Engineer: The target is a polyketide cyclase from Acinetobacter, possibly just one domain of it: MYIIENKIEIPCSAEQLFDYVTQPWLWHEWHPNSISATQSTTALQAGDTFQEMIRIKPLDPLPMVLNRQTTYTVLVSQPNTQWIVEGQTDNGSLRIEYNVESLDENRVLFKRTLSFKVEGHLRIIAKFLVKNMIKTSLIALNQLKQKFTQP

The starting design is a 92-residue minibinder: NDDDDENDFITKKELIAFLKAALDFVDKLNKYLEKHAPGAKGEERKKVVIKFLRENGYEKMAEEVENGEFIGTEEDVKELVVEAKKFLKENQ

The two are predicted to dock like this:
């Protein structure tokens, strides 16, 4: 079990950030690994599922890439506060947790927590996967902040 | 026979293909380093690695190496080579 936690202050309201980051079909705008995801006309609720197409480098920094579709289930959706989803496969799992804390009307503290399991034959490349996830998580949060910093 | 691994994030077949590609990449890089910079260390070695990457069309990786994102990776790649060869031998 690997856990990656990042915190960043973002110059927006809790509602603005929560609404934006809980639309997986918009993740490609700030997360470098996201290609696309299932679009919904209504806010995702606990029990809902969605699919995401991701592009990863399993042996980063080596150049080989893989496109992979993943399915997530929404476990928690508490407006403007917390959002949790989980994707499960036979040889790996990922839990994504967003926590949004309002500092004032135009400033939030965003905490993004990834809980990641690697099982079976994937254990050979686990350290490469983890290093890539750490790197891309930092990039994603910085790009997310940029979305709300520049006009 | 009856175990279904179609619900894997990365299948055994895909992993084998990636490990073979990684071994080929490392072999080519090592041969290039031996030919063009035998015994080079530090920044001289880094420059030759960047040249190899650009000559082989890996521009994004070359930029990452140039920007200092390559530190510590050589030991991880060395370990991967050992584990990849073991895995391929056991699964061939």
């Amino acid at each position: 079990m690997y856990i990656i936690e990042n915190k960043i202050e973002i110059p927006c309201s809790a509602e603005q950030l929560f609404d934006y980051v809980t639309q997986p079909w918009l993740w490609h705008e700030w997360h470098p690994n996201s290609i696309s995801a299932t679009q919904s006309t209504t806010a995702l609720q606990a029990g809902d599922t969605f699919q995401e197409m991701i592009r990863i480098k399993p042996l980063d920094p080596l150049p080989m890439v893989l496109n992979r579709q993943t399915t997530y289930t929404v476990l928690v959706s508490q407006p403007n506060t917390q959002w949790i989803v989980e994707g499960q496969t036979d040889n790996g799992s990922l839990r994504i947790e967003y926590n949004v804390e309002s500092l004032d009307e135009n400033r939030v503290l965003f905490k993004r927590t990834l809980s990641f399991k690697v099982e079976g034959h994937l254990r050979i490349i686990a350290k490469f996967l983890v290093k890539n996830m750490i790197k891309t998580s930092l990039i994603a949060l910085n790009q997310l902040k940029q979305k709300f910093t520049q006009p | 026979n009856d175990d279904d691994d179609e619900n894997d994030f990365i299948t055994k077949k895909e992993l084998i293909a990636f490990l073979k590609a990684a071994l080929d990449f490392v072999d080519k890089l090592n041969k290039y380093l031996e030919k063009h910079a035998p015994g080079a260390k530090g920044e001289e070695r880094k420059k030759v690695v960047i040249k190899f990457l650009r000559e082989n069309g890996y521009e994004k990786m070359a930029e990452e190496v140039e920007n200092g994102e390559f530190i510590g990776t050589e030991e991880d790649v060395k370990e991967l080579v050992v584990e990849a060869k073991k895995f391929l031998k056991e699964n061939q």

What does the site look like?

Analyst: The target offers a largely nonpolar loop from Lys57 to Met64, strand residues including Ile54, Ile56, Leu66 and Arg68, and a short loop carrying Asp90 and Asn91. Its helical side presents His121, Leu122, Ile124, Ile125 and Phe128, along with lysines 127, 131 and 135. Every structure and change in binding here is a prediction, not a measurement. Each round is compared with the template, the best design so far.

Engineer: The first round is D8A, in the binder's opening loop. How does it fare?

Analyst: It is predicted to be tolerated. Asp8 rests against target Asn91, close to the like charge of target Asp90, whereas Ala8 only grazes that loop. Binder Ile10 and Lys12 also lose backbone hydrogen bonds to target His121, which may offset any relief from repulsion. The template stays.

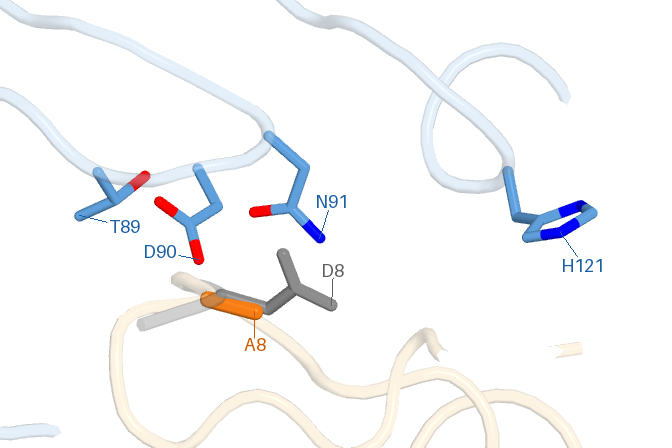
D8A beside target Thr89, Asp90, Asn91 and His121, with the old side chain gray, the new one orange and target residues blue. Here and below, any dashes link polar atoms that lie close in one sampled model; only those that persist from model to model count as bonds in the text.

Engineer: What about F70S, in a later binder loop?

Analyst: It scores level with the template and is not kept. Phe70 lies against target Pro61, which the small, polar serine hardly reaches. That ring contact apparently contributes little.

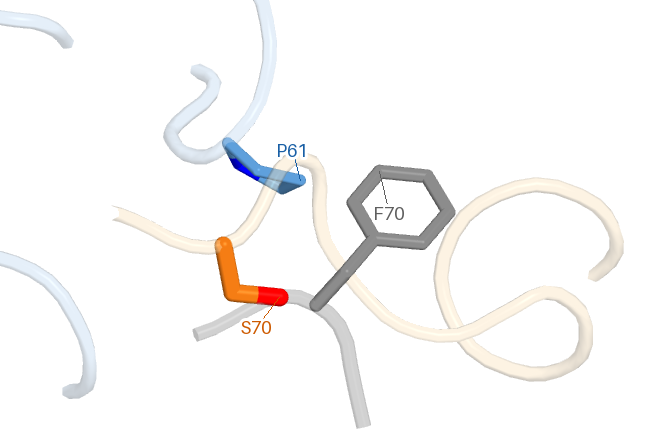
F70S next to target Pro61.

Engineer: And F70Y at the same position?

Analyst: There is no appreciable predicted change, so Phe70 stays. Tyrosine keeps an aromatic ring against target Pro61, and its hydroxyl finds no steady partner.

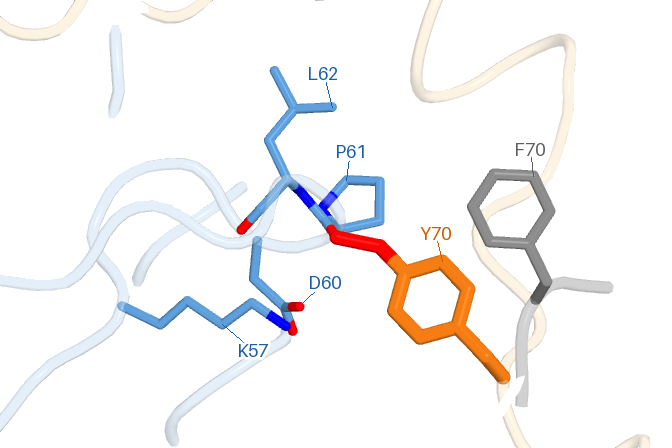
F70Y with target Lys57, Asp60, Pro61 and Leu62, the old binder overlaid on the new pose.

Engineer: How does D8S/F70V/V77T do?

Analyst: The trio is predicted to be neutral, and the template holds. Ser8 sheds the charge near target Asp90 and only skims that loop, while Val70 still meets target Pro61. In the binder's fourth helix, Thr77 brushes target Phe128, where valine has no steady contact. None adds much to the interface.

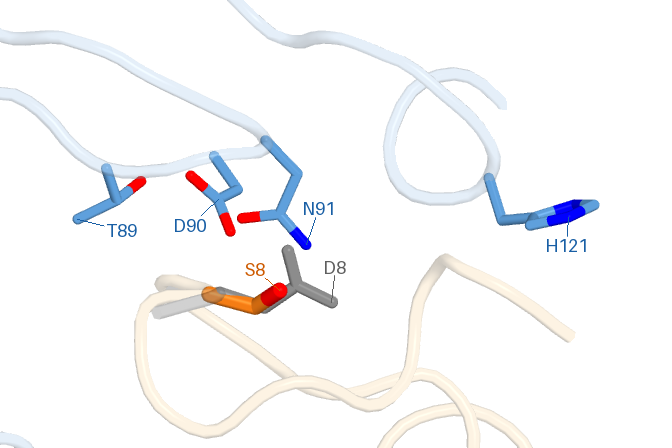
D8S near target Thr89, Asp90, Asn91 and His121.

Engineer: What happens with N7D/F70M/D76E?

Analyst: It scores on a par with the template, which remains. In the opening loop, Asp7 keeps the backbone hydrogen bond to target Asp90, despite bringing a like charge near it. Met70 still covers target Pro61. In the fourth helix, Asp76 forms salt bridges with target Lys127 and Lys131 and touches Phe128; Glu76 retains only the Lys131 bridge.

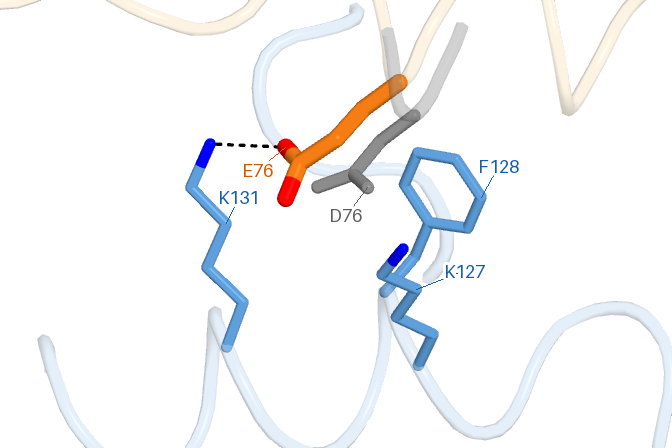
D76E with target Lys127, Phe128 and Lys131.

Engineer: What does L80W do in that fourth helix?

Analyst: It is predicted to destabilize the complex, so Leu80 stays. Both side chains sit against target Leu59 and Phe128, but with tryptophan, binder Glu79 loses its salt bridge to target Lys127. The larger ring probably crowds a space that leucine already fills.

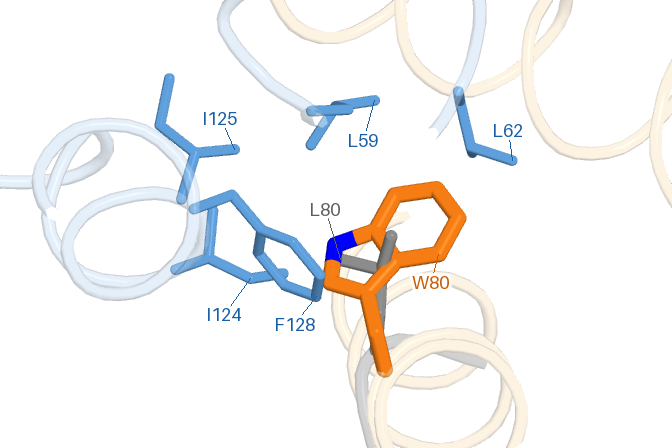
L80W among target Leu59, Leu62, Ile124, Ile125 and Phe128.

Engineer: And M61L, in the binder's third helix?

Analyst: The prediction is essentially unchanged, as is the template. Leucine takes over methionine's contact with target Pro63, suggesting that either nonpolar chain serves there.

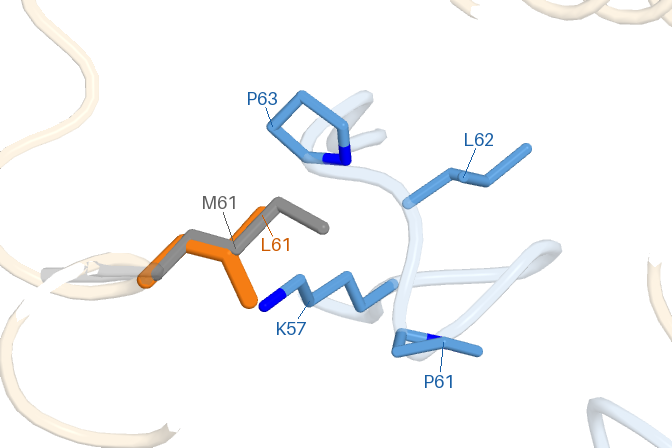
M61L near target Lys57, Pro61, Leu62 and Pro63.

Engineer: How about D4E/A21V/F87Q?

Analyst: That is a predicted loss and is set aside. Position 4, in the opening loop, has no lasting target contact either way. In the first helix, Val21 reaches target Met64 more fully than alanine does, while binder Met61 leaves target Pro63. In the fourth helix, Phe87 covers target His121 and Ile124, but Gln87 keeps only Ile124. Losing the ring is a plausible cause, though it is not isolated.

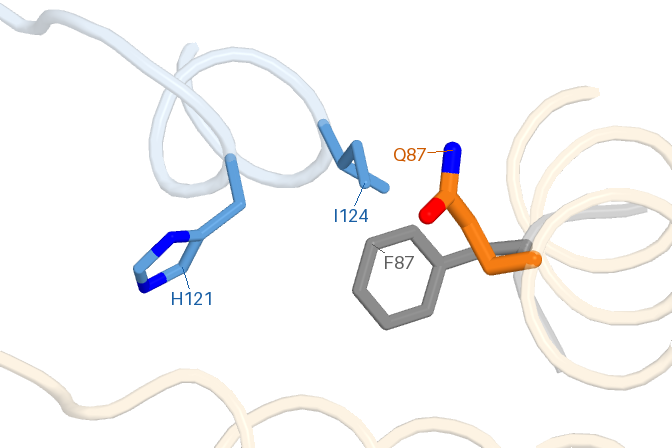
F87Q beside target His121 and Ile124.

Engineer: What comes of D8E/F9W/K12Y?

Analyst: Together they are predicted to be tolerated, without replacing the template. Phe9, in the opening loop, nestles among target Ile54, Ile56, Arg68, Thr70, Thr89 and Leu122. Trp9 trades Ile54, Thr70 and Leu122 for Phe116, Val118 and Leu129, and gives up backbone hydrogen bonds to Arg68 and Thr89. The pocket seems to accept a larger ring by rearranging contacts. Glu8 still touches target Asn91, and Tyr12, in the first helix, preserves lysine's contacts with target His121.

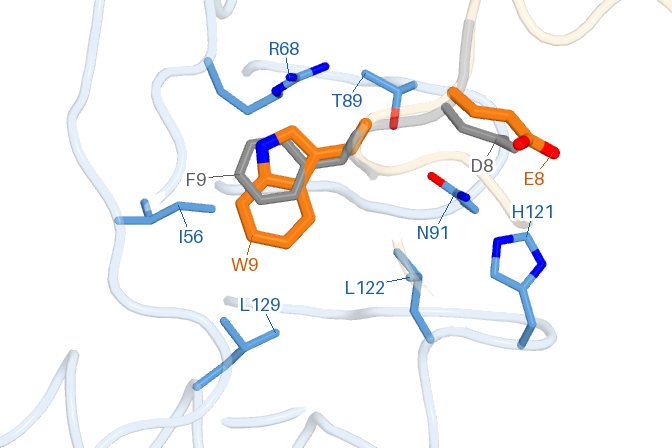
F9W and D8E with target Ile56, Arg68, Thr89, Asn91, His121, Leu122 and Leu129.

Engineer: What about F18I, in the binder's first helix?

Analyst: It is predicted to stabilize the complex and becomes the template. Phe18 spreads across target Pro58, Leu59, Met64, Val65 and Leu66, whereas Ile18 touches just Pro58 and Leu59. The thinner set of contacts does not explain the gain. Perhaps the more compact side chain lets the helix settle more comfortably against this loop.

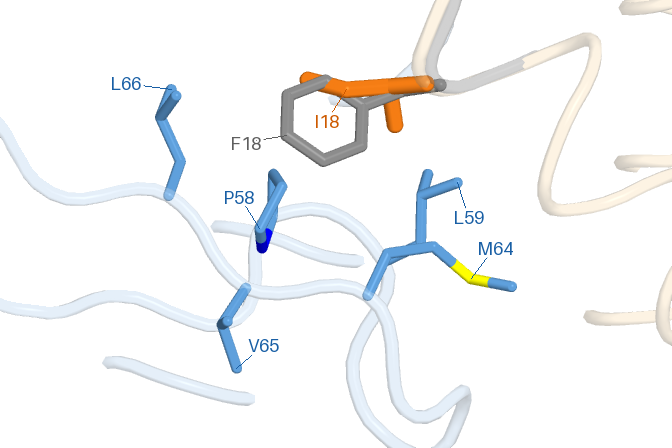
F18I with target Pro58, Leu59, Met64, Val65 and Leu66.

Engineer: How does D76E do by itself?

Analyst: It scores about even with the new template, so Asp76 remains. The longer glutamate again holds target Lys131 while letting go of Lys127 and Phe128. An acid paired with Lys131 appears to be enough here.

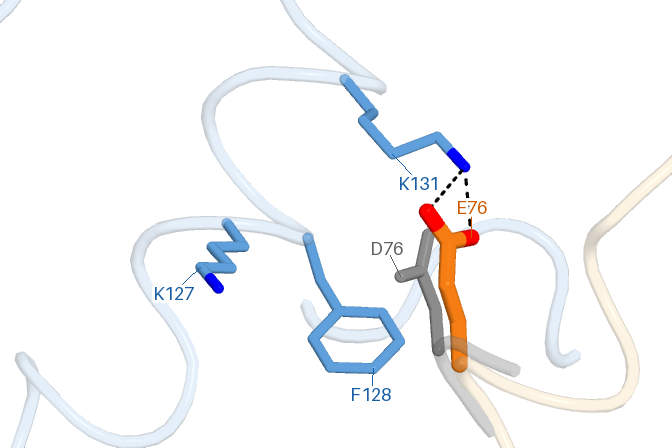
D76E alongside target Lys127, Phe128 and Lys131.

Engineer: And A21Q?

Analyst: It is predicted to make little difference and is not adopted. In this template Ala21 already touches target Met64. Glutamine does the same without finding a polar partner, and binder Met61 slips off target Pro63.

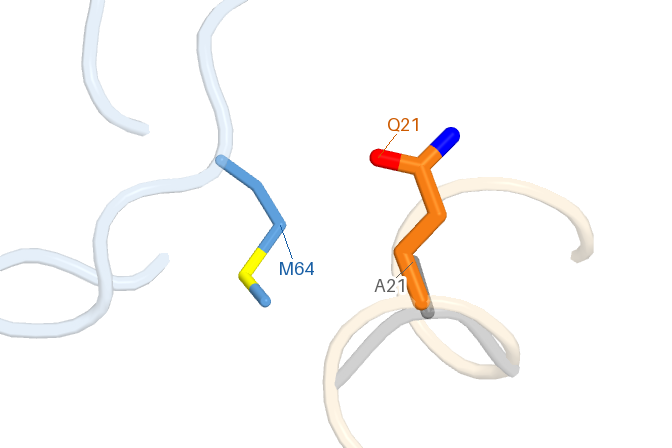
A21Q next to target Met64.

Engineer: What is the result for N7H/F9Y/K12H?

Analyst: The set scores below the template and is dropped. His7 keeps the backbone bond to target Asp90 but no longer leans on it, and His12 scarcely reaches target His121. Tyr9 retains its backbone bonds yet loses side-chain contact with target Ile54 and Arg68. A hydroxyl may suit that largely nonpolar pocket poorly, but any of the three swaps could be responsible.

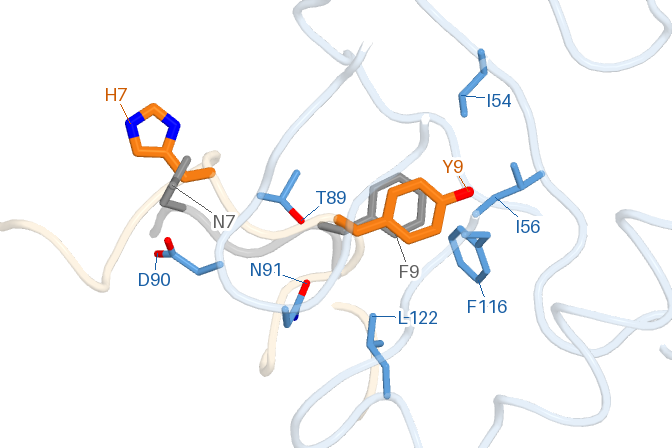
F9Y and N7H with target Ile54, Ile56, Thr89, Asp90, Asn91, Phe116 and Leu122.

Engineer: What does L19R do in the first helix?

Analyst: It is predicted to destabilize the complex severely, so Leu19 stays. Leucine only grazes target Leu59 and Ile125, and arginine only grazes Ile124 and Ile125, while binder Met61 loses target Leu62. Such light contacts hardly account for so large an effect. The likely problem is a charge placed in greasy surroundings with no acid to pair with, which could also disturb the binder's own fold.

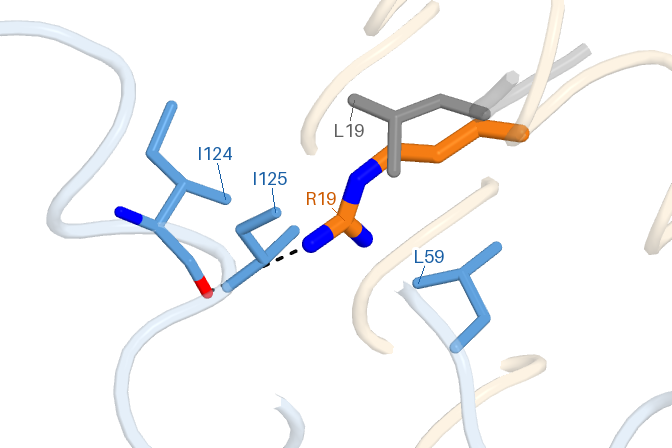
L19R near target Leu59, Ile124 and Ile125.

Engineer: How does D8Y/K12N/E83V fare?

Analyst: It is predicted to be damaging and goes no further. Tyr8 reaches target Ile54, Leu94 and Met133, with a backbone hydrogen bond to Thr70. Meanwhile binder Phe9 loses target Ile54 and Arg68, and binder Asn7 loses its backbone bond to target Asp90, so the new ring may be displacing its neighbors. Asn12 makes only glancing contact with target His121, while Val83, in the fourth helix, meets target Ile124 more fully. The separate effects are unresolved.

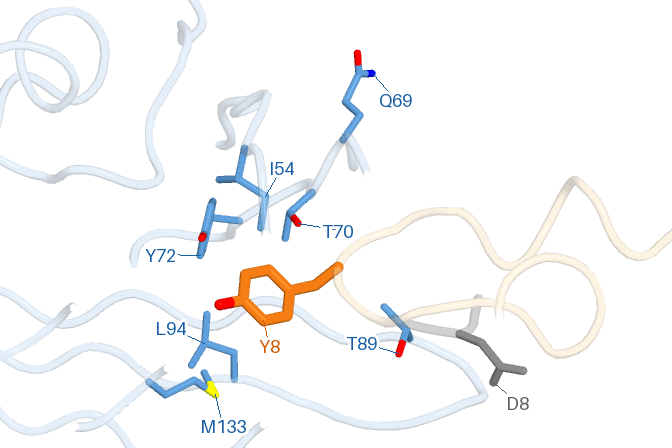
D8Y with target Ile54, Gln69, Thr70, Tyr72, Thr89, Leu94 and Met133, the old binder overlaid on the new pose.

Engineer: What about D8E/E14Y/I18V?

Analyst: This comes out as a predicted loss, leaving the template in place. In the first helix, Glu14 forms a salt bridge with target Arg68; Tyr14 replaces that with nonionic contact against Leu66 and Arg68. Glu8 gains a backbone bond to that arginine but stays near target Asp90, and binder Phe9 loses touch with Arg68's side chain. Val18 meets target Pro58 and Leu59 with less bulk than isoleucine. The missing bridge or the smaller side chain could each matter.

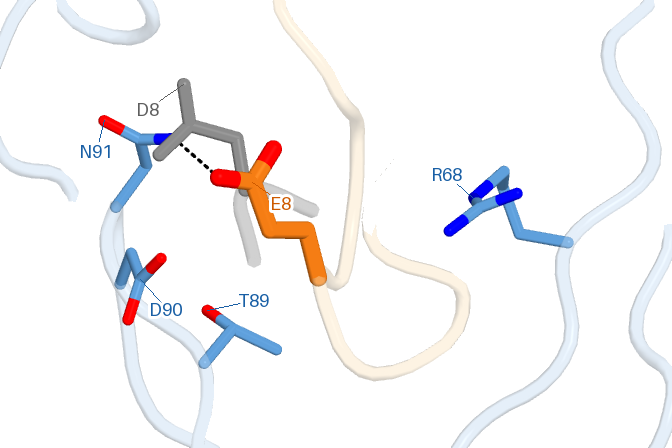
D8E with target Arg68, Thr89, Asp90 and Asn91.

Engineer: And D8S/L15M/G72Y?

Analyst: The combination is predicted to be advantageous, and all three swaps enter the template. Gly72, in a binder loop, barely reaches target Lys131. Tyr72 lies against target Phe128 and Lys131 and hydrogen-bonds to Asn132 and the backbone of Asp60, linking the target's helix and long loop. In the first helix, Met15 adds target Leu122 to leucine's contacts with His121 and Ile125. Ser8 removes the charge near target Asp90. Some contacts go, including binder Phe25 with target Pro63. Tyrosine's mix of ring and hydroxyl is an appealing explanation, but no swap can take sole credit.

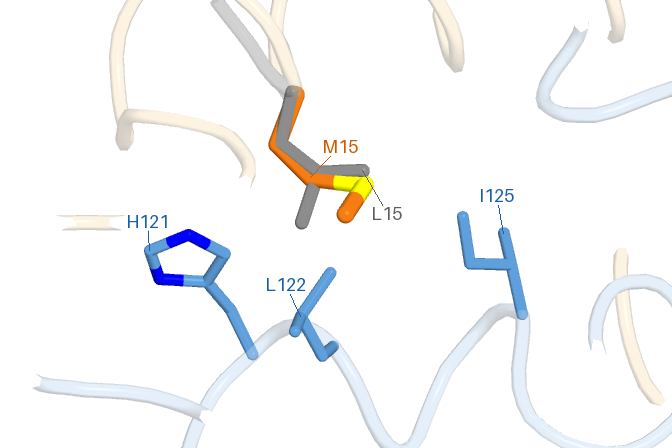
L15M with target His121, Leu122 and Ile125.

Engineer: What happens with A22E/I71Y/E79V?

Analyst: It scores far below the template and is discarded. In the first helix, Ala22 sits lightly by target Leu59, Leu62 and Met64, and Glu22 pushes an acid against Leu59. In the loop, Tyr71 keeps isoleucine's contact and backbone bond with target Lys131 but loses Asn132. Val79 gives up the salt bridge to target Lys127. An unpaired charge on a nonpolar surface may be costly, though the other two swaps could share the blame.

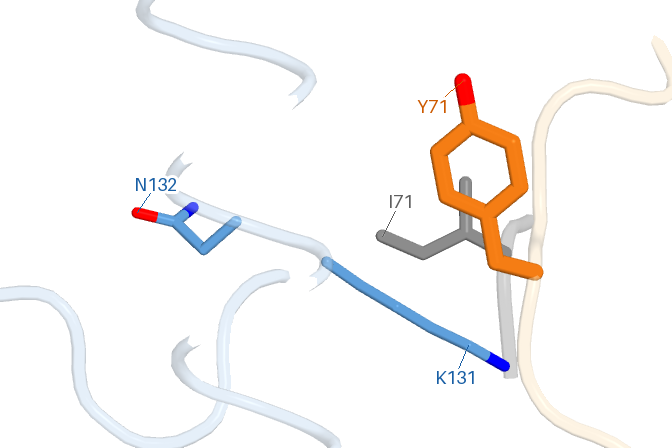
I71Y beside target Lys131 and Asn132.

Engineer: Which design is best overall?

Analyst: The one carrying D8S/L15M/F18I/G72Y, which scores far above the start and has a confidently predicted interface: NDDDDENSFITKKEMIAILKAALDFVDKLNKYLEKHAPGAKGEERKKVVIKFLRENGYEKMAEEVENGEFIYTEEDVKELVVEAKKFLKENQ

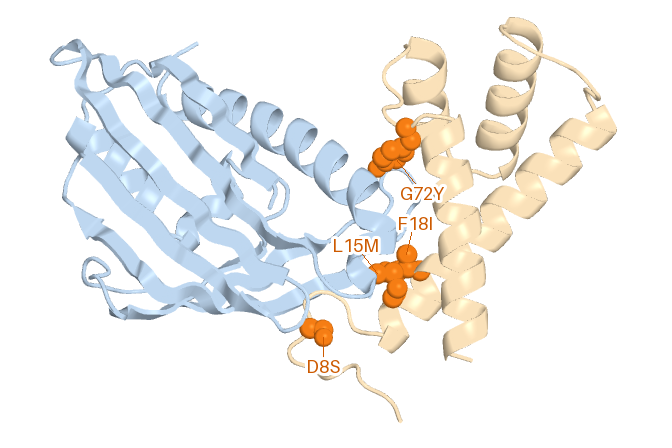
The whole final complex, with the target pale blue, the binder pale orange and side chains that differ from the start shown as orange spheres.

Engineer: So what does this target want from a binder?

Analyst: The predictions favor a nonpolar center with well-fitted side chains. That means binder Phe9 in the pocket of target Ile54, Ile56 and Leu122, Ile18 on target Pro58 and Leu59, and Leu80 against target Leu59 and Phe128. Binder Leu19 and Phe87 cover target Ile124. Met15 on the target's helix and Tyr72 linking that helix to the long loop are favored as a set with Ser8.

Around the center, the best design keeps backbone hydrogen bonds from binder positions 7, 9, 10 and 71, and pairs acids with target bases: Glu14 with Arg68, Glu64 with Lys135, Asp76 with Lys127 and Lys131, and Glu79 with Lys127. Binder position 70 is permissive, 8 accepts small residues, and 21, 61 and 76 allow some variation.

The predictions argue most clearly against arginine at binder position 19 and tryptophan at 80. With less certainty, since these swaps come in groups, they discourage an acid at 22, tyrosine at 8 or 9, and giving up the ring at 87 or the acids at 14 and 79.